# A nanobody against the UPF0434 protein SU32_16140

The target is SU32_16140, a UPF0434 protein from Alphaproteobacteria, or possibly one domain of it. Its site combines a helical region near the N-terminus, the loop that follows, and a largely hydrophobic loop further along the chain.

Target sequence: MDEGEKAENVLLAGKMLQLLVCPLTKQSLKYDKERQELISLSARLAYPVRGGIPILLPSEARHLEEGDMAKKI

Starting nanobody: EVQLVESGGGLVKPGGSLRLSCAASGRSISNYIMAWFRQAPGKEREFVSAINSFGRTVYADSVKGRFTISRDNAKNSLYLQMNSLRAEDTAVYYCAAIAVVYSYSGSGRGAYWGQGTLVTVSS

Predicted starting complex, target first:
């Protein structure tokens, strides 16, 4: 098995997305494929996905704004 | 680097049970999502089950209620208990360790895969 798979190809395409949790709240994350982000509504953070790998570090996360919260419906 | 080695496959009659093991080396699997996949001849590899660092599990619908995934971080190992086996469970089963970063590492791979262990369910 020579080829590695990026986390996007394995984690983000199916049921395994349910296993991605916010490190601060332990609640599930929502995947924003266009922005390549994993959204924690309760922490008001968007964690980056870089090269298909979730970066679940609060220090790397974007802070959600009011528009982000309203437009995710 | 993570190396994964599966074991426990074999020939079993329908209705029987097997327990698969996956031994990891190189790094602790504590911070990885661990998963089982399988590939039957002529088919695409399919998801079987996964377990995260906190013990939360998910299962493919086809195996839910029959298979149980577990991990033992102290032994750096992943397990799959397979009960009520059916002919359609015949496949090569692969262990995977899937990266989720919560500390900076610079790792290049999103997933590591084992070589597989063959499970044959036949009369």

All structures and binding effects described here are computed, not measured. Numbering is sequential along each chain and follows no antibody scheme.

At the outset, the binder's framework, CDR1 and CDR2 gather around target Met16 and Leu19, while CDR3 reaches from target Leu11 to the loop around Pro54. Each variant edits the current lead, the best binder design so far.

## Between the helical region and the hydrophobic loop

The I33L variant is predicted to associate about as readily as the starting design, which remains the lead. This CDR1 side chain rests against target Leu19 as either isomer, and a new hydrogen bond from binder Tyr102 to the backbone of target Val21 brings no evident benefit.

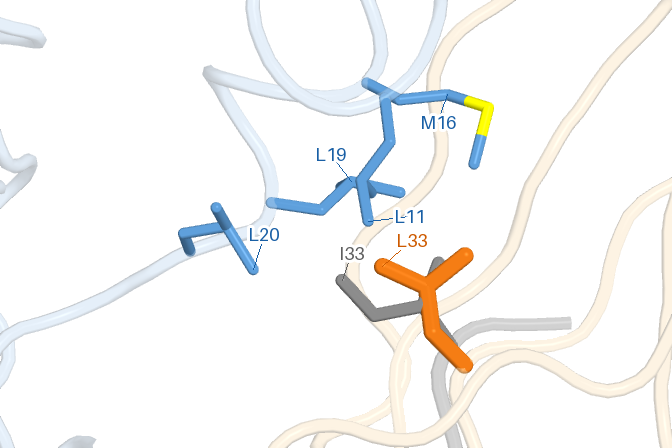
I33L beside target Met16, Leu19 and Leu20, with the old side chain gray, the new one orange and target residues blue. Dashes in these pictures mark polar contacts in a single prediction; the text counts only contacts that most of the models share.

The predicted affinity conferred by I98F, in CDR3, exceeds that of the current lead. Isoleucine touches target Leu11 and Met16; phenylalanine keeps both and reaches Val10, probably covering this hydrophobic patch more completely. Binder Phe47 also gains contact with target Lys15, and binder Arg56 hydrogen-bonds to the backbone of target Lys26. I98F is carried forward.

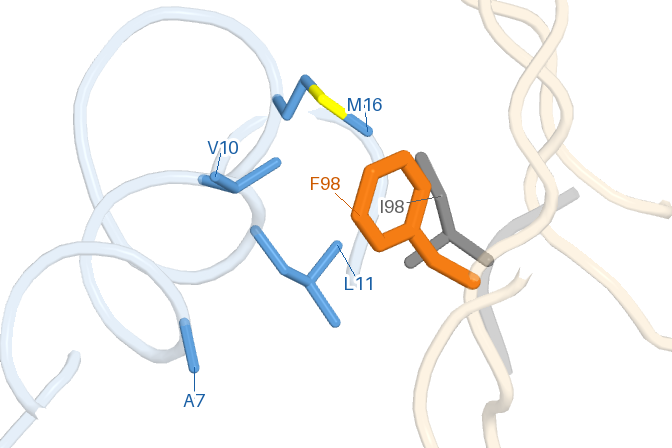
I98F with target Ala7, Val10, Leu11 and Met16.

Relative to the current lead, V58D, A99S and V101G together weaken the modelled association. In CDR2, Asp58 trades valine's packing against target Lys15, Gln18 and Leu19 for a hydrogen bond to Gln18. In CDR3, Ser99 settles against target Ile53, while Gly101 keeps the backbone hydrogen bonds to target Pro54 and Leu56 but has no side chain to lay on Ile55 and Leu57. Lost nonpolar contact is a likely cause, though no edit is isolated.

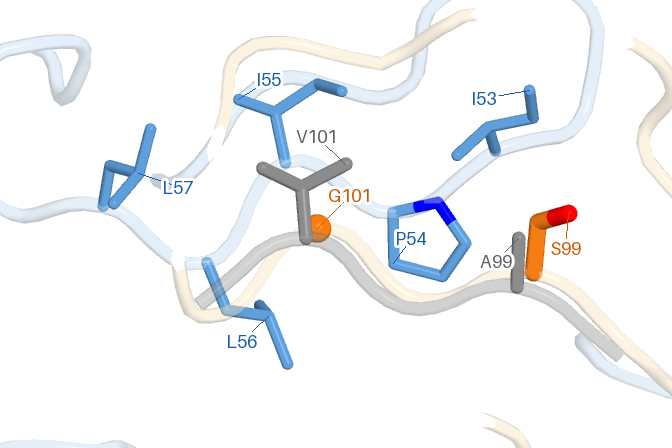
V101G and A99S along target Ile53 to Leu57.

With S107F, the binder's computed affinity stays where it was. The CDR3 serine only grazes target Ile53; the ring makes fuller contact, apparently too little to matter, and is not kept.

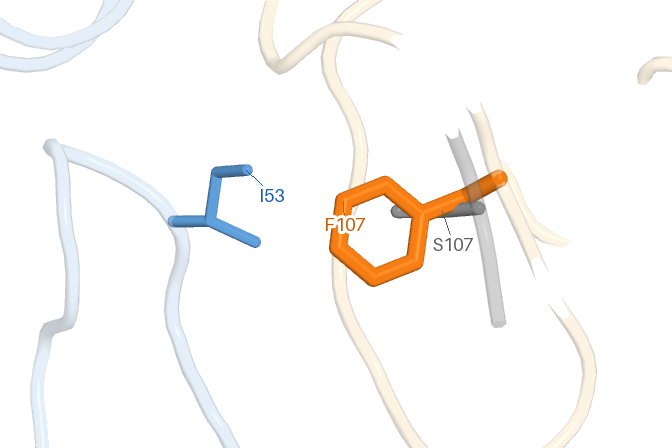
S107F beside target Ile53.

The variant combining F98V, S107F and G110R underperforms the current lead in predicted binding. Binder Val98 retains target Leu11 but loses Val10 and Met16, and binder Phe107 now finds no stable partner. In CDR3, Arg110 forms salt bridges with target Asp2 and Glu8 and leans on Ile53. Such charge pairs compete with water, and plausibly cannot repay the lost packing.

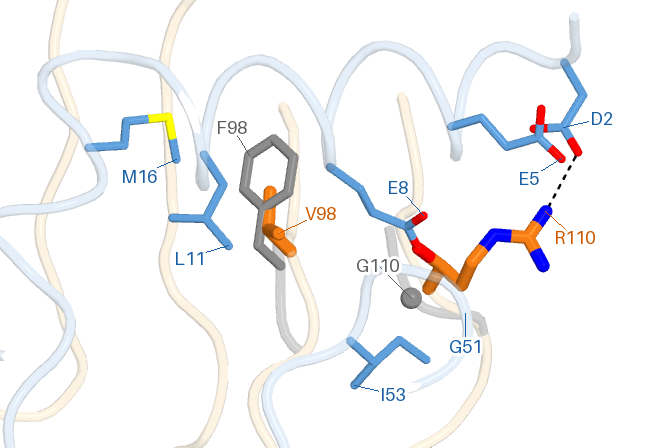
G110R and F98V with target Asp2, Glu8, Leu11, Met16 and Ile53.

## Around CDR2 and the flanks of CDR3

Next come F54Y, Y104S and G110P, together predicted to bind more tightly than the current lead. In CDR2, Tyr54 lies against target Val21 and Lys26, as phenylalanine does. In CDR3, Ser104 gives up a hydrogen bond to target Ser59 and most contact with Leu57, while binder Pro110 meets target Gly52 and binder Ala99 closes onto target Ile53. Proline may steady the loop, but the credit cannot be divided. All three edits are carried forward.

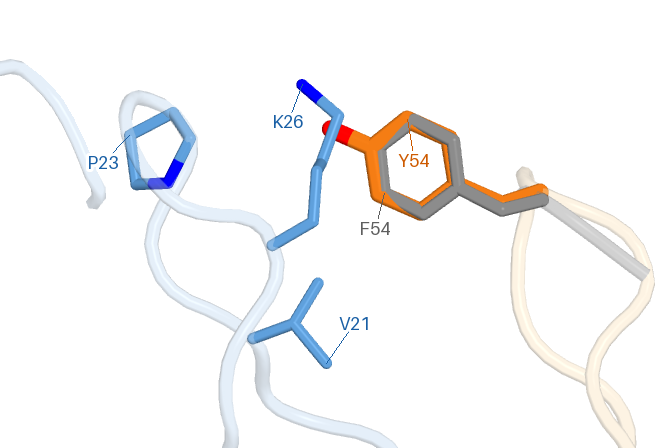
F54Y with target Val21, Pro23 and Lys26.

A variant bearing I33V, V58E and F98Q is expected to associate less readily than the current lead. Binder Val33 exchanges target Leu20 for Met16, and binder Glu58 keeps valine's partners. Binder Gln98 hydrogen-bonds to the backbone of target Gly52 but leaves Val10 and Met16, as does framework Phe37. A polar amide probably suits this hydrophobic patch poorly, although the other edits may contribute.

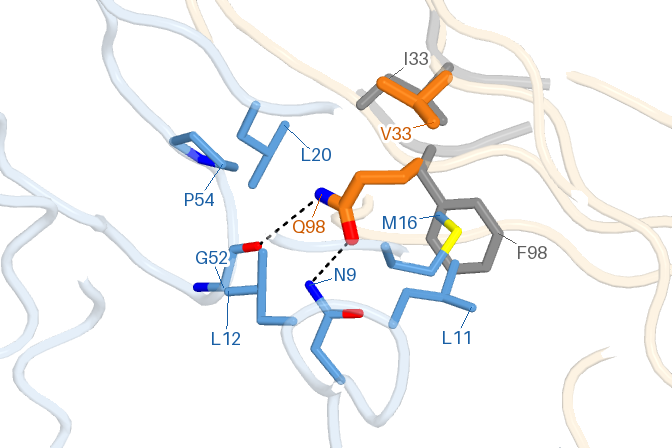
F98Q and I33V with target Leu11, Met16, Leu20 and Gly52.

The computed affinity conferred by S104N roughly equals that of the current lead. Serine skims target Leu57, and asparagine merely adds a brush with Glu60, so the binder keeps Ser104.

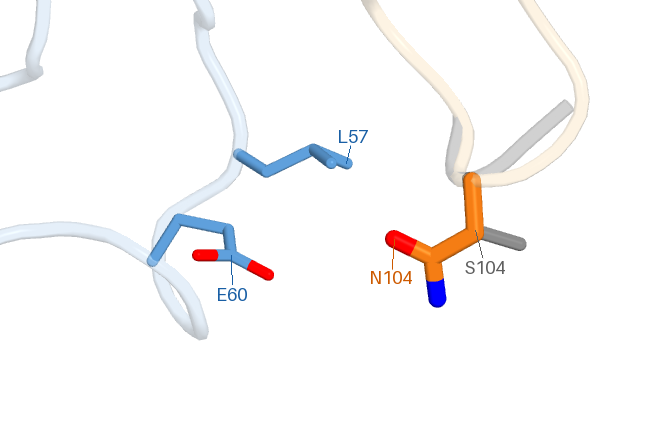
S104N near target Leu57 and Glu60.

Relative to the current lead, V58L leaves the predicted association essentially unaltered and is not adopted. Leucine adds target Met16 to valine's contacts, but target Lys15 loses its packing with binder Phe47, its hydrogen bond to the backbone of binder Tyr59 and its salt bridge with binder Asp61. Gain and loss may cancel.

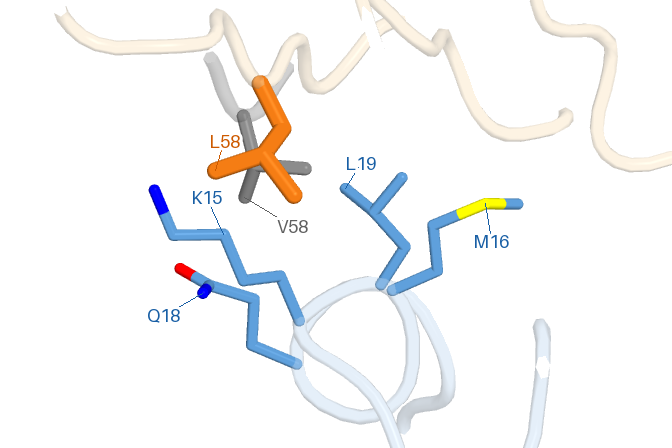
V58L with target Lys15, Met16, Gln18 and Leu19.

## Near target Leu20

With Y59W and V100F, the modelled affinity falls sharply. In CDR2, Trp59 preserves the backbone hydrogen bond to target Lys15. In CDR3, valine nestles among target Leu20, Pro54 and Leu56, whereas phenylalanine holds only Pro54. Binder Arg56 also loses its bond to target Lys26. The ring may be too large for the space, but Y59W cannot be cleared of blame.

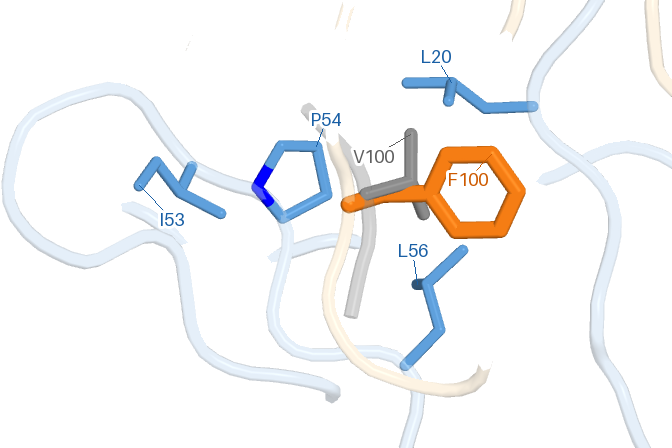
V100F with target Leu20, Ile53, Pro54 and Leu56.

The I33W variant's predicted binding underperforms the current lead by a wide margin. Tryptophan keeps target Leu19 and Leu20 and even adds Leu11, yet binder Tyr54 and Arg56 both release target Lys26, and binder Val58 leaves target Gln18. Since leucine is tolerated here, the likely problem is bulk that pushes CDR2 out of place.

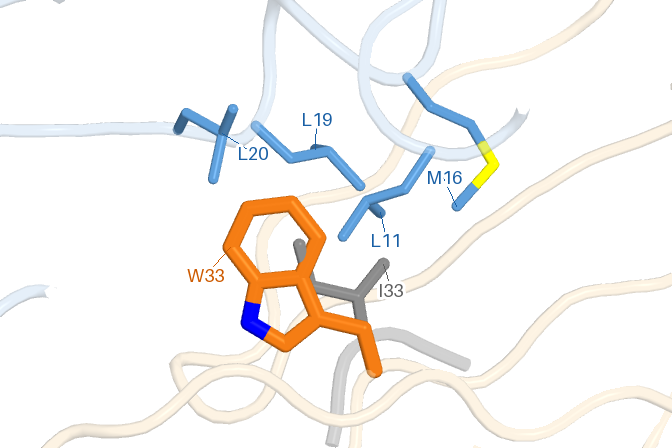
I33W with target Leu11, Met16, Leu19 and Leu20.

## CDR3 along target Ile53 to Leu57

Turning to G108F, its computed binding is probably indistinguishable from the current lead's. The ring, like glycine, makes only glancing contact with target Ile53, and the edit is set aside.

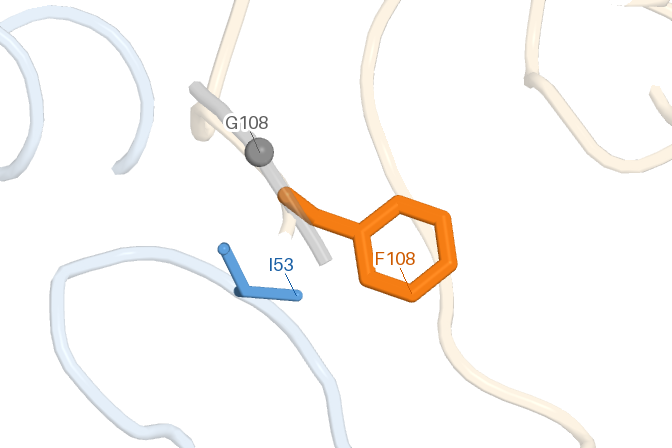
G108F near target Ile53.

The G108L variant is modelled to associate about as readily as the current lead, so glycine stays. Leucine also scarcely reaches target Ile53. Binder Pro110 gains target Gly4 and binder Val100 loses target Leu20, with no net effect.

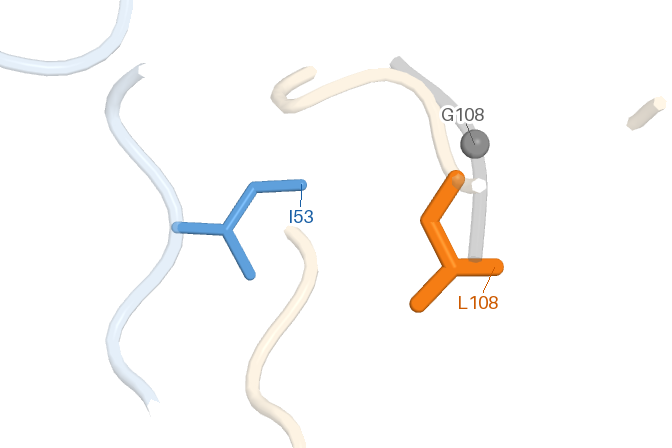
G108L near target Ile53.

The predicted affinity conferred by S103F trails that of the current lead by far. The binder's serine hardly contacts target Leu57, and the variant cannot be placed reliably on the target, so contacts offer no explanation.

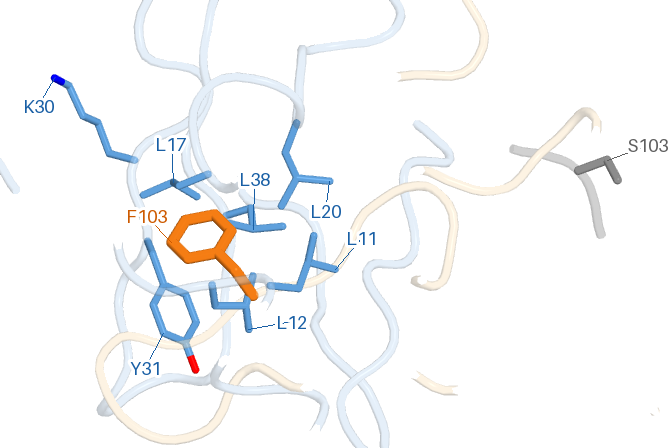
S103F laid onto the earlier design's pose, with target Leu11, Leu17, Leu20 and Tyr31.

Relative to the current lead, V101W with G108M greatly weakens the computed association. Binder Trp101 keeps the backbone pairing with target Pro54 and Leu56 but loses valine's packing on Ile55 and Leu57. Binder Met108 only grazes target Ile53. Because other large residues are neutral at binder position 108, tryptophan is the likelier cause.

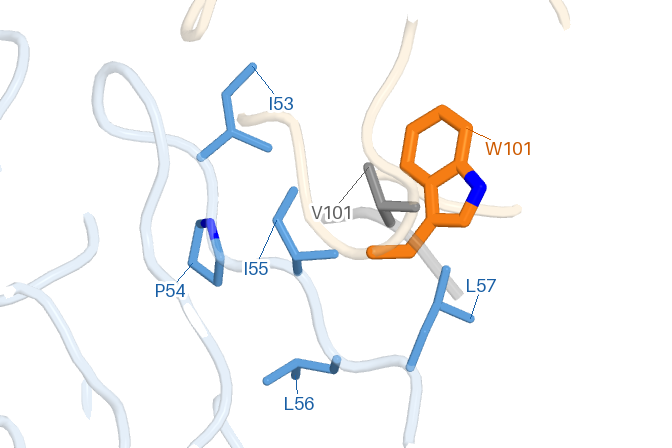
V101W along target Ile53 to Leu57.

With F98L, V101H and A111E, the expected affinity falls steeply. Binder Leu98 keeps target Val10 and Leu11 but loses Met16, which also parts from binder Ala35 and Phe37. Binder His101 retains the backbone pairing and target Ile55, exchanging Leu57 for Ile53, while binder position 111 stays peripheral. Uncovering target Met16 and setting a polar ring against the hydrophobic loop could both contribute.

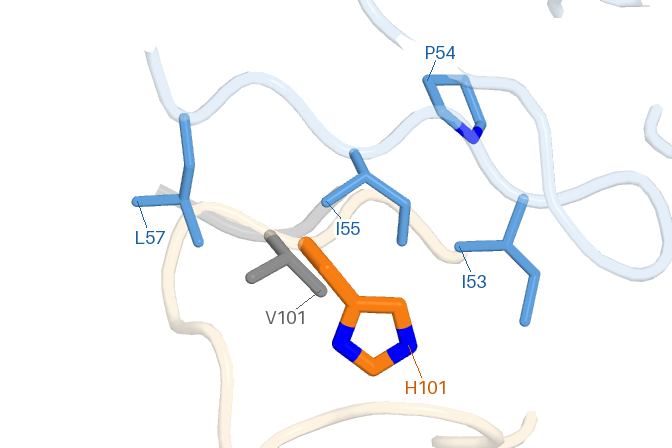
V101H with target Ile53, Pro54, Ile55 and Leu57.

The variant pairing S53R with R109K outperforms the current lead in predicted binding, and both edits are kept. Binder position 53, in CDR2, has no lasting target contact before or after, and binder Lys109, like arginine, only skims target Ile53. Binder Pro110 gains target Gly4, while binder Val100 and Val101 lose target Leu20 and Leu57, respectively. These contacts do not explain the improvement.

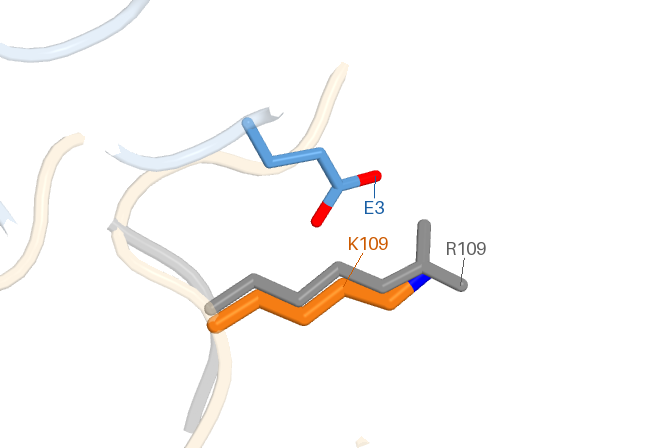
R109K with target Glu3.

## The whole interface

The best design carries S53R, F54Y, I98F, Y104S, R109K and G110P. It is predicted to bind far better than the starting nanobody, with a confidently modelled interface.

Final sequence: EVQLVESGGGLVKPGGSLRLSCAASGRSISNYIMAWFRQAPGKEREFVSAINRYGRTVYADSVKGRFTISRDNAKNSLYLQMNSLRAEDTAVYYCAAFAVVYSSSGSGKPAYWGQGTLVTVSS

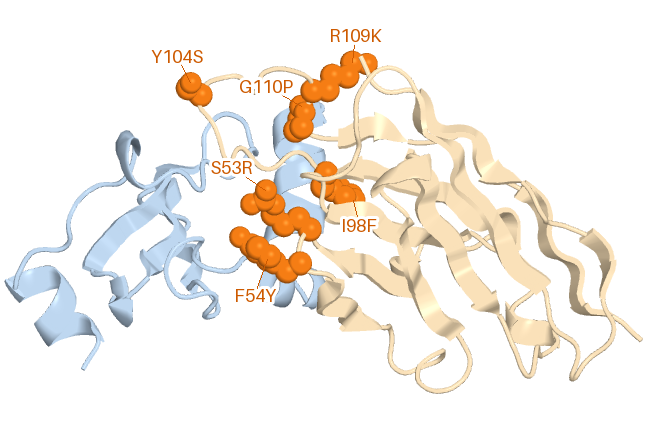
The final complex, with the target pale blue, the binder pale orange and side chains that differ from the start as orange spheres.

The predictions favor a closely fitted hydrophobic cover for the target's helical region. Binder Phe98, the only improvement isolated by a single edit, spans target Val10, Leu11 and Met16, supported by framework Phe37 and Phe47. Medium aliphatic side chains at binder positions 33 and 58 suit target Leu19, while an aromatic ring at binder position 54 covers target Val21 and Lys26.

Along the hydrophobic loop, they favor compact valines at binder positions 100 and 101, the latter pairing its backbone with target Pro54 and Leu56. Binder Tyr54, Ser104 and Pro110 are supported only as a group, as are binder Arg53 and Lys109.

They argue against tryptophan at binder position 33 and phenylalanine at 103. Combined edits also caution against bulky rings at 100 or 101, glycine at 101, acids at 58, and smaller or polar residues at 98. Extra hydrophobic bulk at 107 or 108 brings no predicted gain, and new polar contacts do not appear to make up for lost central packing.